# An antibody Fv against a Spirosoma DNA polymerase beta domain protein

The target is a region of a DNA polymerase beta domain protein from Spirosoma. Its site combines helices, strands and connecting loops, and presents both charged and aromatic side chains.

Target sequence: MTDEQFLQAVKRQVCELDPQAEVWLFGSRARGDARDDSDWDFFVLTDKPVNWTYKRQLRDHLYDVGFNTNHIISTIIQSTKDVPFLAATDLYQNVMDEGKRL

Starting Fv, with heavy-chain (VH) and light-chain (VL) domains: VH: EVQLVESGGGLVQPGGSLRLSCAASGFTISDYYMHWVRQAPGKGLEWVASIDPSSGSTSYADSVKGRFTISADTSKNTAYLQMNSLRAEDTAVYYCARDGYPDEPDVSGFAYWGQGTLVTVSS VL: DIQMTQSPSSLSASVGDRVTITCRASQSIDDDLAWYQQKPGKAPKLLIYSVYILLSGVPSRFSGSRSGTDFTLTISSLQPEDFATYYCQQYDPDSTTFGQGTKVEIK

Here is the predicted structure of the unmutated complex.
């Protein structure tokens, strides 16, 4: 599975649960300076309530993609209501500056 | 206003039993996970048990499994910790805690804590 | 079980200093990381949840960051009221783990 096929699979699995969600690749995989064992970091923005149930469902949807392809997936999942707060964080600025929207 | 008030702490001999109560006000406990966290004198925080009062689902730290039971009475808006077979290492302040925050009800952390109740297990 | 290794165990600092506390998870915990402040004789107070999000009323001098399984609490300019013990927590309502704590003392 190519990196692009992997990213498309991640996007499909998120959209299956939450069609309106934004999915961004960020971190070293987005910058192009990743090691072979680096995590694949995704930032997910949703209008749905971000509670434990939602996070678990989303991470369960991604589990098989990561396991079957030897990709370590890490997710940061945030509500669009928190964007005014997040905009001041280095995380959000890095995602918007260096990230790849899927 | 959200408040959690623990009670039932005291001095007990090893092997004894004690029941702690966490009276909740300002919210309905069936809407939130409820937790017990303890802190031995001069030591760090240790999670003890959690309950989802809506489903009755419970979980426990390995150190207390089989000896402690968390429960909730939604009609009294109160959570409980039944502690049996107490040991000296169970000596601690016991805090009751709730997830969430009124404006952000699904905050992933323990946003509300009681004042704590001291349990001393000594001969 | 997930272990949270917090460092340093204590530090001394002056008002106005930048303070950094780290917490390492024994495995990936995604964004399920919270930070607490505790003063002597008081219950812990939630500062930050989901690695980055300050609880309402928490001063903006507090911030959280992540690099892999390493998590950092930063106080950008230490104030007198910030001398306390700080804990990280791997949050899971079914099984949660606290770090052992970092005491921040006046130099």
């Amino acid at each position: 599975m190519t990196d692009e096929q992997f990213l498309q699979a991640v996007k499909r699995q998120v959209c299956e649960l939450d069609p309106q969600a934004e999915v961004w690749l960020f971190g070293s995989r987005a910058r192009g300076d990743a090691r072979d064992d680096s995590d694949w970091d995704f930032f997910v923005l949703t209008d749905k309530p971000v509670n434990w149930t939602y996070k678990r469902q989303l991470r369960d949807h991604l589990y098989d993609v990561g396991f079957n392809t030897n990709h370590i997936i890490s997710t940061i999942i945030q509500s669009t209501k928190d964007v005014p707060f997040l905009a001041a964080t280095d995380l959000y600025q890095n995602v918007m500056d260096e990230g790849k929207r899927l | 206003e959200v408040q959690l008030v623990e009670s039932g702490g005291g001095l007990v001999q090893p092997g004894g039993s004690l029941r702690l109560s966490c009276a909740a006000s300002g919210f309905t406990i069936s809407d939130y996970y409820m937790h017990w966290v303890r802190q031995a004198p001069g030591k760090g925080l240790e999670w003890v048990a959690s309950i989802d009062p809506s489903s009755g689902s419970t979980s426990y730290a390995d150190s207390v499994k089989g000896r402690f039971t968390i429960s909730a009475d939604t009609s009294k808006n109160t959570a409980y910790l039944q502690m049996n077979s107490l040991r000296a290492e169970d000596t601690a302040v016991y805090y009751c805690a709730r997830d969430g925050y009124p404006d952000e009800p699904d905050v992933s952390g323990f946003a509300y804590w009681g004042q704590g109740t001291l349990v001393t297990v000594s001969s | 079980d997930i272990q949270m290794t917090q460092s340093p165990s204590s530090l001394s600092a002056s008002v106005g200093d930048r303070v950094t506390i780290t917490c390492r998870a024994s495995q990936s915990i995604d964004d399920d990381l919270a930070w607490y402040q505790q003063k002597p004789g008081k219950a812990p107070k939630l500062l930050i949840y989901s690695v980055y999000i300050l609880l309402s009323g928490v001063p903006s001098r507090f911030s959280g960051s992540r690099s892999g399984t390493d998590f950092t609490l930063t106080i950008s300019s230490l104030q007198p009221e910030d001398f306390a013990t700080y804990y990280c927590q791997q949050y899971d309502p079914d099984s949660t783990t606290f770090g052992q704590g970092t005491k921040v003392e006046i130099k």

Structures and outcomes alike are computed, and none comes from an assay. Numbering is sequential along each chain, and residues without a chain label belong to the target.

In the starting model, the light chain supplies most of the interface. Its CDR-L1 faces the basic helix residues K55 and R59, CDR-L2 lies against I76, F85, L86 and L91, and CDR-L3 meets W52. The heavy chain reaches V50 through CDR-H3. Each design is compared with the baseline, the best design up to that point.

## The heavy-chain loops and the light-chain face

The first design combines heavy-chain Y33D/D106N with light-chain P93F. In the baseline, heavy-chain Y33 has no steady target contact, heavy-chain D106 rests against V50, and light-chain P93 lies on W52. The predicted effect on binding is negative. The variant cannot be placed reliably on the target, so the three changes cannot be assessed individually.

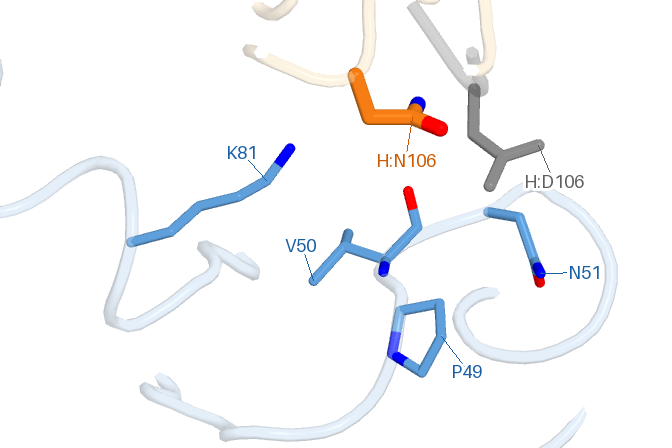
Heavy-chain D106N is overlaid on the baseline pose near P49, V50, N51 and K81, with the old side chain gray, the new one orange and target residues blue. Throughout, dashed lines are the polar contacts of just the one model drawn; the description keeps to bonds found in a majority of the models.

Light-chain S50D/Y52S/Y91K replaces a hydrogen bond donor to K55, a ring lying against I76 and L91, and a ring against W52, respectively. Following these changes, the modelled complex is much less stable. No dependable pose emerges. Removing two aromatic rings from nonpolar surfaces is a plausible cause, although the added charges may also contribute.

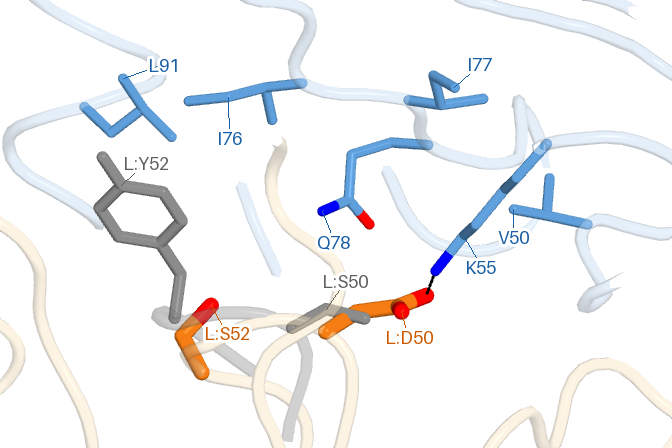
Light-chain S50D/Y52S is shown with K55, I76, Q78 and L91.

Heavy-chain Y33D alone exchanges a CDR-H1 tyrosine that has no persistent target contact for a small acid. With it in place, the Fv is predicted to bind much worse. Its position on the target becomes uncertain, and the contacts do not explain why.

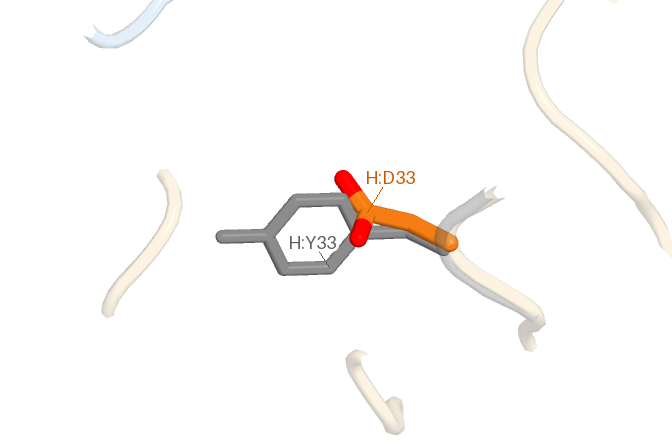
Heavy-chain Y33D is overlaid on the baseline pose, with no target residue close enough to draw.

## CDR-L1 beside K55 and R59

Light-chain D30R reverses the charge of a residue that lies against R59, forms a salt bridge with it, and hydrogen bonds to the T75 backbone. The prediction flags a large affinity loss. No reliable pose remains, probably because arginine both removes the ion pair and puts a positive charge beside R59.

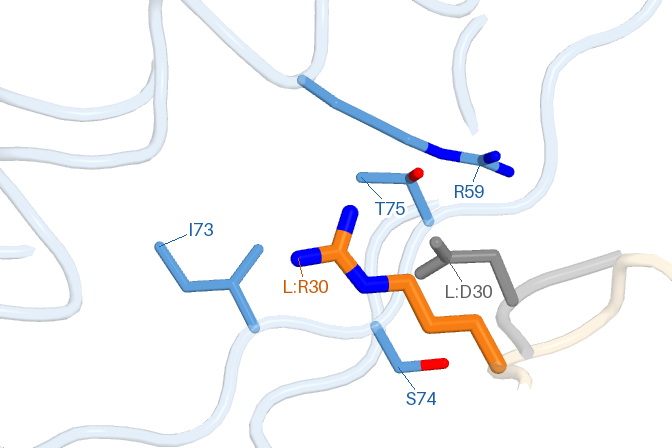
Light-chain D30R is shown with R59, I73, S74 and T75.

The next design pairs heavy-chain E104D, at a position without steady contact, with light-chain D30E/D31E. Light-chain D30 engages R59 and T75, while light-chain D31 forms salt bridges with K55 and R59, contacts I76 and hydrogen bonds to the I77 backbone. The computed effect on binding is strongly negative, and the binding mode is unresolved. All three changes preserve charge, which suggests that side-chain length matters. An extra methylene could keep the light-chain carboxylates from reaching the basic residues and the backbone together.

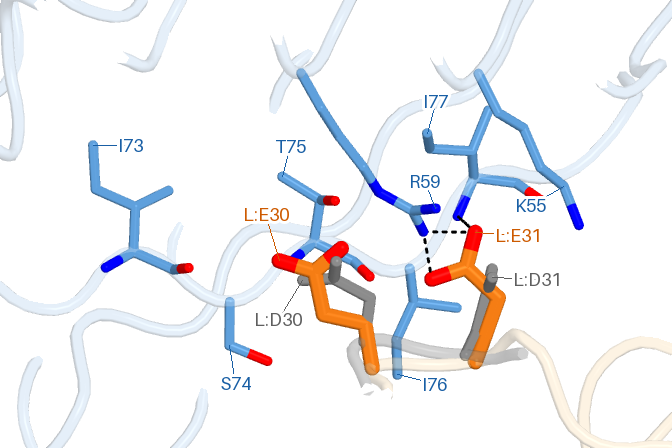
Light-chain D30E/D31E is shown with K55, R59, T75, I76 and I77.

Light-chain D30I/D31N/S50G neutralizes the same two aspartates and removes the hydroxyl that bonds to K55. The resulting complex is predicted to be far less stable and has no well-defined arrangement. Asparagine retains the shape of aspartate but cannot form a salt bridge, and isoleucine is nonpolar. Lost pairing with K55 and R59 is therefore a likely contributor.

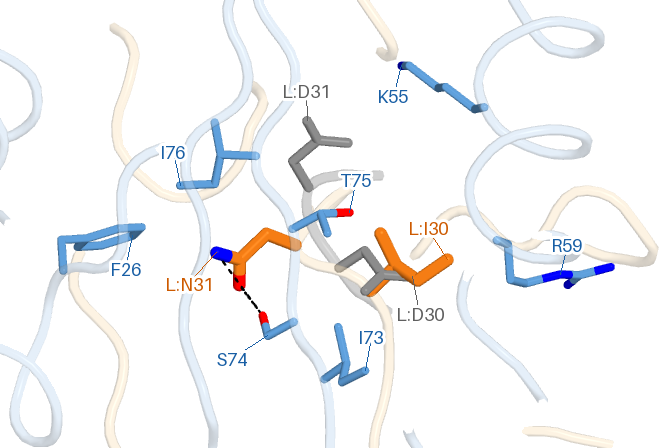
Light-chain D30I/D31N is shown with K55, R59, T75 and I76.

## CDR-H3, CDR-L2 and CDR-L3 around the W52 helix

Heavy-chain S108T accompanies light-chain D92N/P93S. The heavy-chain serine only grazes K55, and both light-chain residues lie against W52. This Fv is expected to bind about as well as the baseline, which is retained. Heavy-chain T108 now contacts N51, light-chain N92 brushes R59, and light-chain S93 has no steady partner. The new contact may offset the lost W52 packing, or these positions may contribute little in this pose.

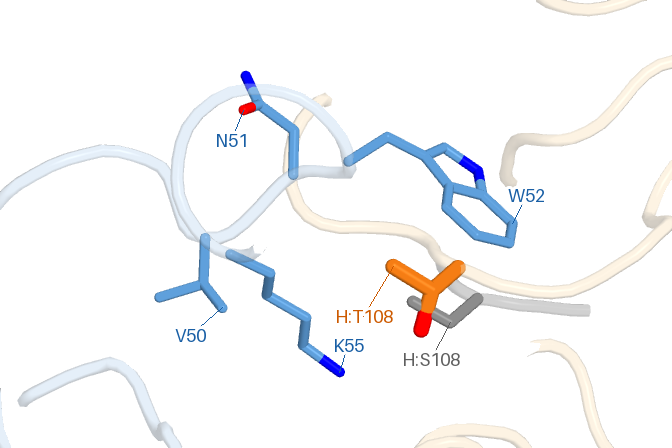
Heavy-chain S108T is shown with V50, N51, W52 and K55.

Light-chain S50D on its own puts a carboxylate in place of the hydroxyl that bonds to K55. It is flagged for a large predicted loss of affinity. The model yields no trustworthy pose, despite the apparent opportunity for a salt bridge. Another acid may be hard to accommodate near light-chain D31 and D32, which already pair with K55, but the contacts do not establish a cause.

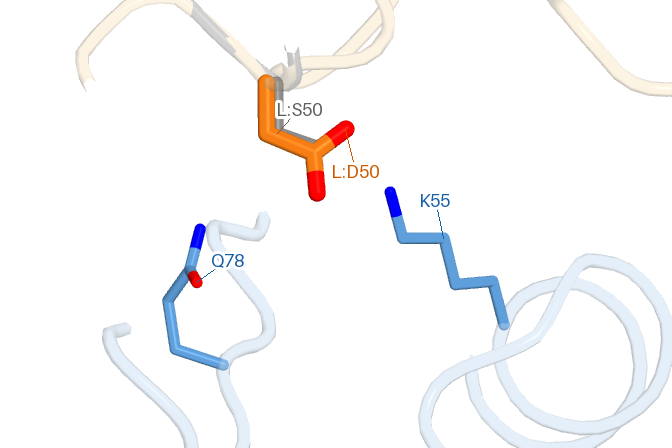
Light-chain S50D is overlaid on the baseline pose beside K55 and Q78.

Light-chain T96S removes a methyl group from a CDR-L3 residue with no stable target contact. The predicted effect on binding is positive, and this design becomes the baseline. The serine makes no steady contact either. Elsewhere, heavy-chain V107 gains a backbone-to-backbone hydrogen bond with V50 and settles against N51 and W52, while light-chain S50 loses its bond to K55. The benefit appears indirect, perhaps through a small adjustment in how CDR-L3 and CDR-H3 sit together.

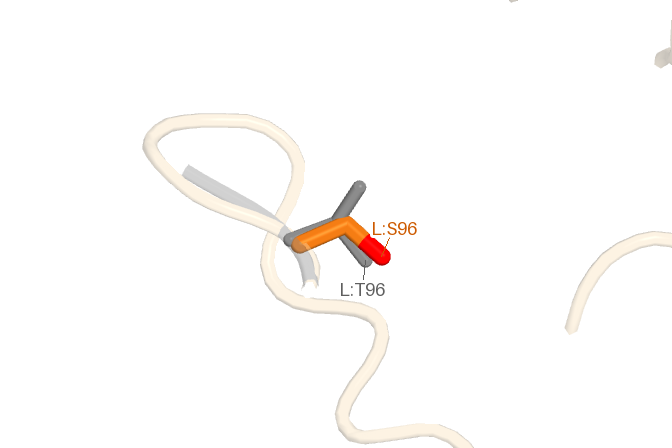
Light-chain T96S is shown with no target residue within drawing range.

Heavy-chain Y33D/D106N and light-chain P93F now return on the baseline carrying light-chain T96S. Here heavy-chain Y33 and light-chain P93 both contact W52. Heavy-chain D106 rests on V50, bonds to its backbone and forms a salt bridge with K81, but also lies close to the like-charged D82. Following these changes, the modelled complex is much more stable, and all three are carried forward.

Heavy-chain N106 keeps the V50 interactions and trades the K81 salt bridge for a hydrogen bond to D82. Light-chain F93 lies on W52, which heavy-chain D33 only skims. Heavy-chain P102 and light-chain Y49 and I53 gain packing against F85. Relief of repulsion at D82 and fuller coverage of F85 are plausible reasons, although no single change can be credited. The same set was unfavorable on the starting Fv, so its value evidently depends on the background.

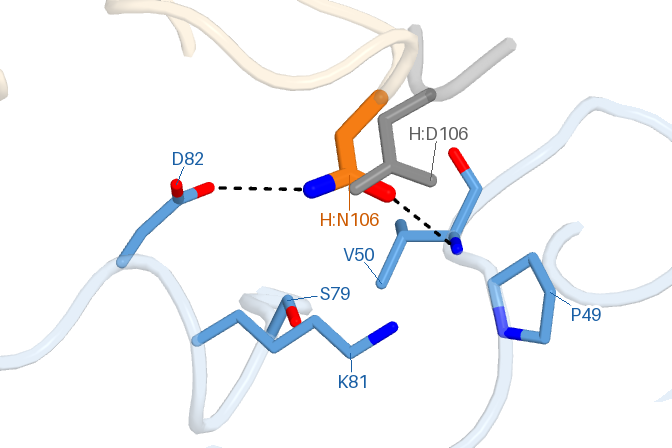
Heavy-chain D106N is shown with P49, V50, S79, K81 and D82.

## Nonpolar packing and neighboring charges

Light-chain D32A/Y52G/F93D alters three contacts. Light-chain D32 touches W52 and pairs with K55 and R59, light-chain Y52 covers F26, I76 and L91, and light-chain F93 rests on W52. With these changes, the Fv is predicted to bind far worse and has no settled pose. The simultaneous loss of salt bridges and two aromatic rings probably accounts for this, in unknown proportions.

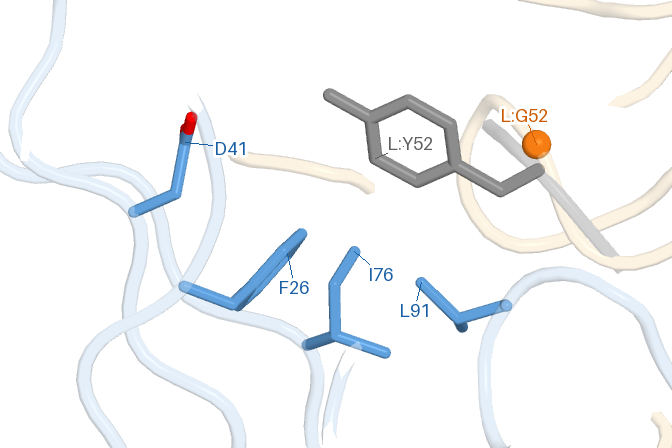
Light-chain Y52G is overlaid on the baseline pose near F26, D41, I76 and L91.

Heavy-chain V107E replaces the valine that nestles against N51, W52 and K55 while its backbone bonds to V50. The computation flags a large affinity loss, and no reliable placement is found. Although K55 offers a positive charge, this position seems to suit a compact nonpolar group. Glutamate would be costly to desolvate there and could displace the backbone hydrogen bond.

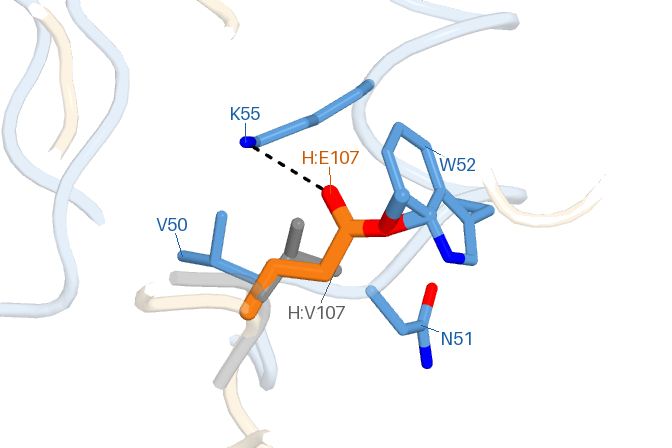
Heavy-chain V107E is shown with V50, N51, W52 and K55.

Heavy-chain E104K is combined with light-chain D30G/D31S. The heavy-chain glutamate makes marginal contact with K81 and D82, whereas the light-chain aspartates bridge the K55/R59 pair and the T75–I77 strand. The expected effect on binding is strongly negative, with the pose left uncertain. Glycine and serine cannot supply those salt bridges, which is the likelier explanation, though the lysine is not tested separately.

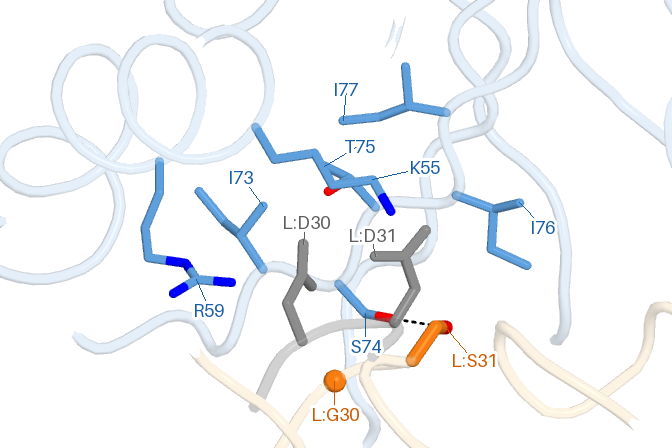
Light-chain D30G/D31S is shown with K55, R59, T75, I76 and I77.

## The R56, R59 and F85 surfaces

Light-chain D92Y replaces an aspartate that, in the current baseline, forms a salt bridge with R56. The modelled complex is much less stable afterward and lacks a dependable geometry. Both the lost ion pair and the bulk of tyrosine may matter. Asparagine was tolerated here in an earlier combination, when the aspartate lay against W52 instead.

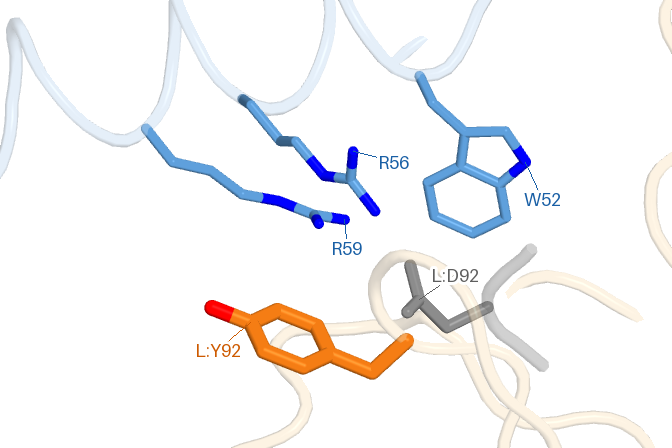
Light-chain D92Y is overlaid on the baseline pose beside W52, R56 and R59.

Light-chain D30V substitutes a branched nonpolar group for the aspartate that contacts R59 and T75, pairs with the former and hydrogen bonds to the latter. The Fv is predicted to bind much worse. Valine still touches R59 but makes none of the polar interactions. Heavy-chain P105 gains contact with D82, while heavy-chain Y101 and P102 leave F85 and heavy-chain V107 loses its bond to V50. The aspartate thus appears to help position the whole Fv.

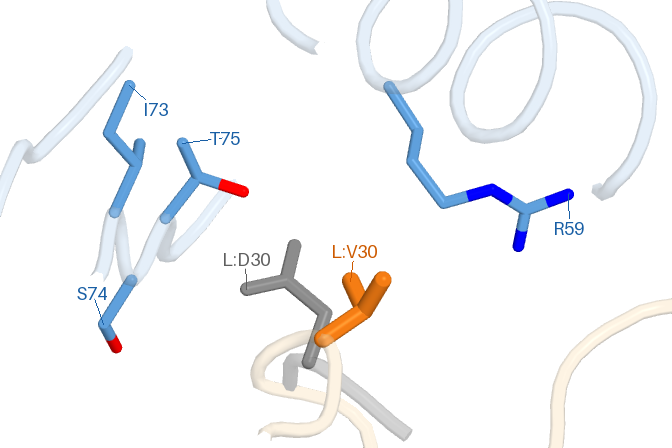
Light-chain D30V is shown with R59, I73, S74 and T75.

Light-chain F93E exchanges the ring lying on W52 for an acid. A large loss of affinity is predicted. The glutamate contacts W52 and R56 and forms a salt bridge with R56, but the pose shifts, and heavy-chain Y101 and P102 and light-chain Y49 all lose F85. The added ion pair may draw the Fv away from more valuable packing.

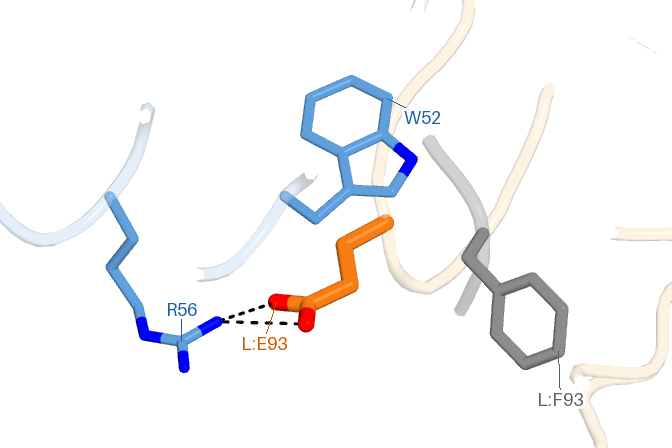
Light-chain F93E is shown with W52 and R56.

Heavy-chain Y101E with light-chain D30S/Y91Q changes a ring on F85, the aspartate engaging R59 and T75, and a ring on W52, respectively. The computed effect on binding is strongly negative. No convincing pose is obtained, plausibly because three separate parts of the site lose complementary partners at once.

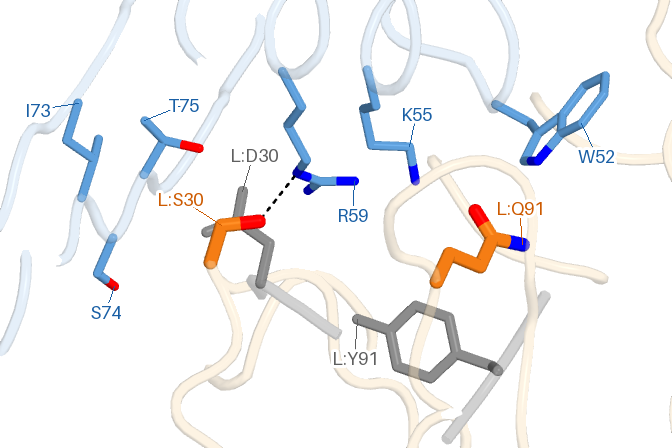
Light-chain D30S/Y91Q is shown with W52, K55, R59 and T75.

Heavy-chain D33Y/P102Y/E104G restores the original CDR-H1 tyrosine and alters CDR-H3. In the baseline, heavy-chain D33 grazes W52, heavy-chain P102 lies on F85, and heavy-chain E104 skims K81 and D82. The modelled complex is about equally stable, and the baseline is kept. Heavy-chain Y33 now packs against W52, heavy-chain Y102 covers D82 and F85, and heavy-chain G104 stays marginally in contact with K81, to which heavy-chain D103 gains a backbone hydrogen bond. However, heavy-chain Y101 and light-chain Y49 lose F85, and heavy-chain V107 loses K55. The gains and losses appear to cancel.

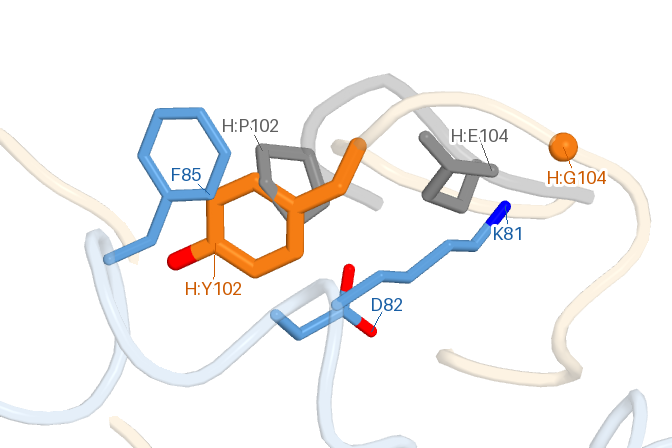
Heavy-chain P102Y/E104G is shown with K81, D82 and F85.

## The complete interface

The best design carries heavy-chain Y33D/D106N and light-chain P93F/T96S. It is predicted to bind far better than the starting Fv, and its interface is modelled with confidence.

Final Fv: VH: EVQLVESGGGLVQPGGSLRLSCAASGFTISDYDMHWVRQAPGKGLEWVASIDPSSGSTSYADSVKGRFTISADTSKNTAYLQMNSLRAEDTAVYYCARDGYPDEPNVSGFAYWGQGTLVTVSS VL: DIQMTQSPSSLSASVGDRVTITCRASQSIDDDLAWYQQKPGKAPKLLIYSVYILLSGVPSRFSGSRSGTDFTLTISSLQPEDFATYYCQQYDFDSSTFGQGTKVEIK

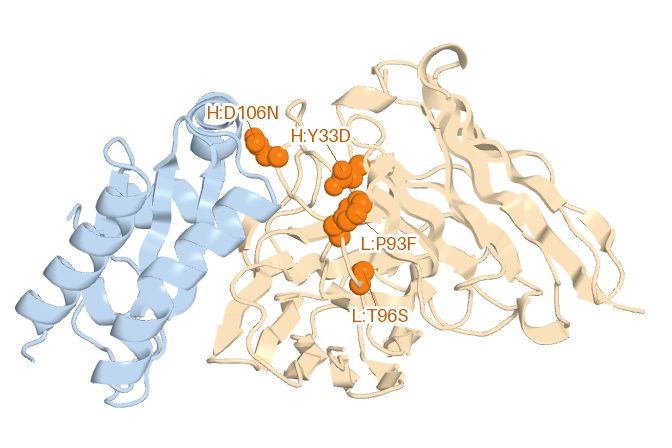
The final complex is shown with the target pale blue, the Fv pale orange and the side chains that differ from the start as orange spheres.

The predictions favor short acidic side chains at light-chain positions 30–32, where they pair with K55 and R59 and, at 30 and 31, also reach the target backbone. Single changes support this most directly at light-chain D30. Light-chain D92 and D94 extend the charge pairing to R56, and light-chain framework R66 meets D39 and S74.

The nonpolar surfaces are covered by aromatic and aliphatic groups. Light-chain Y91 and F93 meet W52, light-chain Y52 and I53 occupy the patch around I76, L86 and L91, and heavy-chain Y101 and P102 join light-chain Y49 on F85. The models also favor a compact hydrophobe at heavy-chain 107, serine over threonine at light-chain 96 and, within the successful combination, a neutral amide at heavy-chain 106 beside D82.

The predictions disfavor lengthening or neutralizing the CDR-L1 acids, stripping aromatic contacts, and putting tyrosine at light-chain 92. They also disfavor adding acids at light-chain 50 or 93 or heavy-chain 107, even though basic target residues lie nearby. On this target, a new salt bridge appears useful only if the packing on W52 and F85 survives it.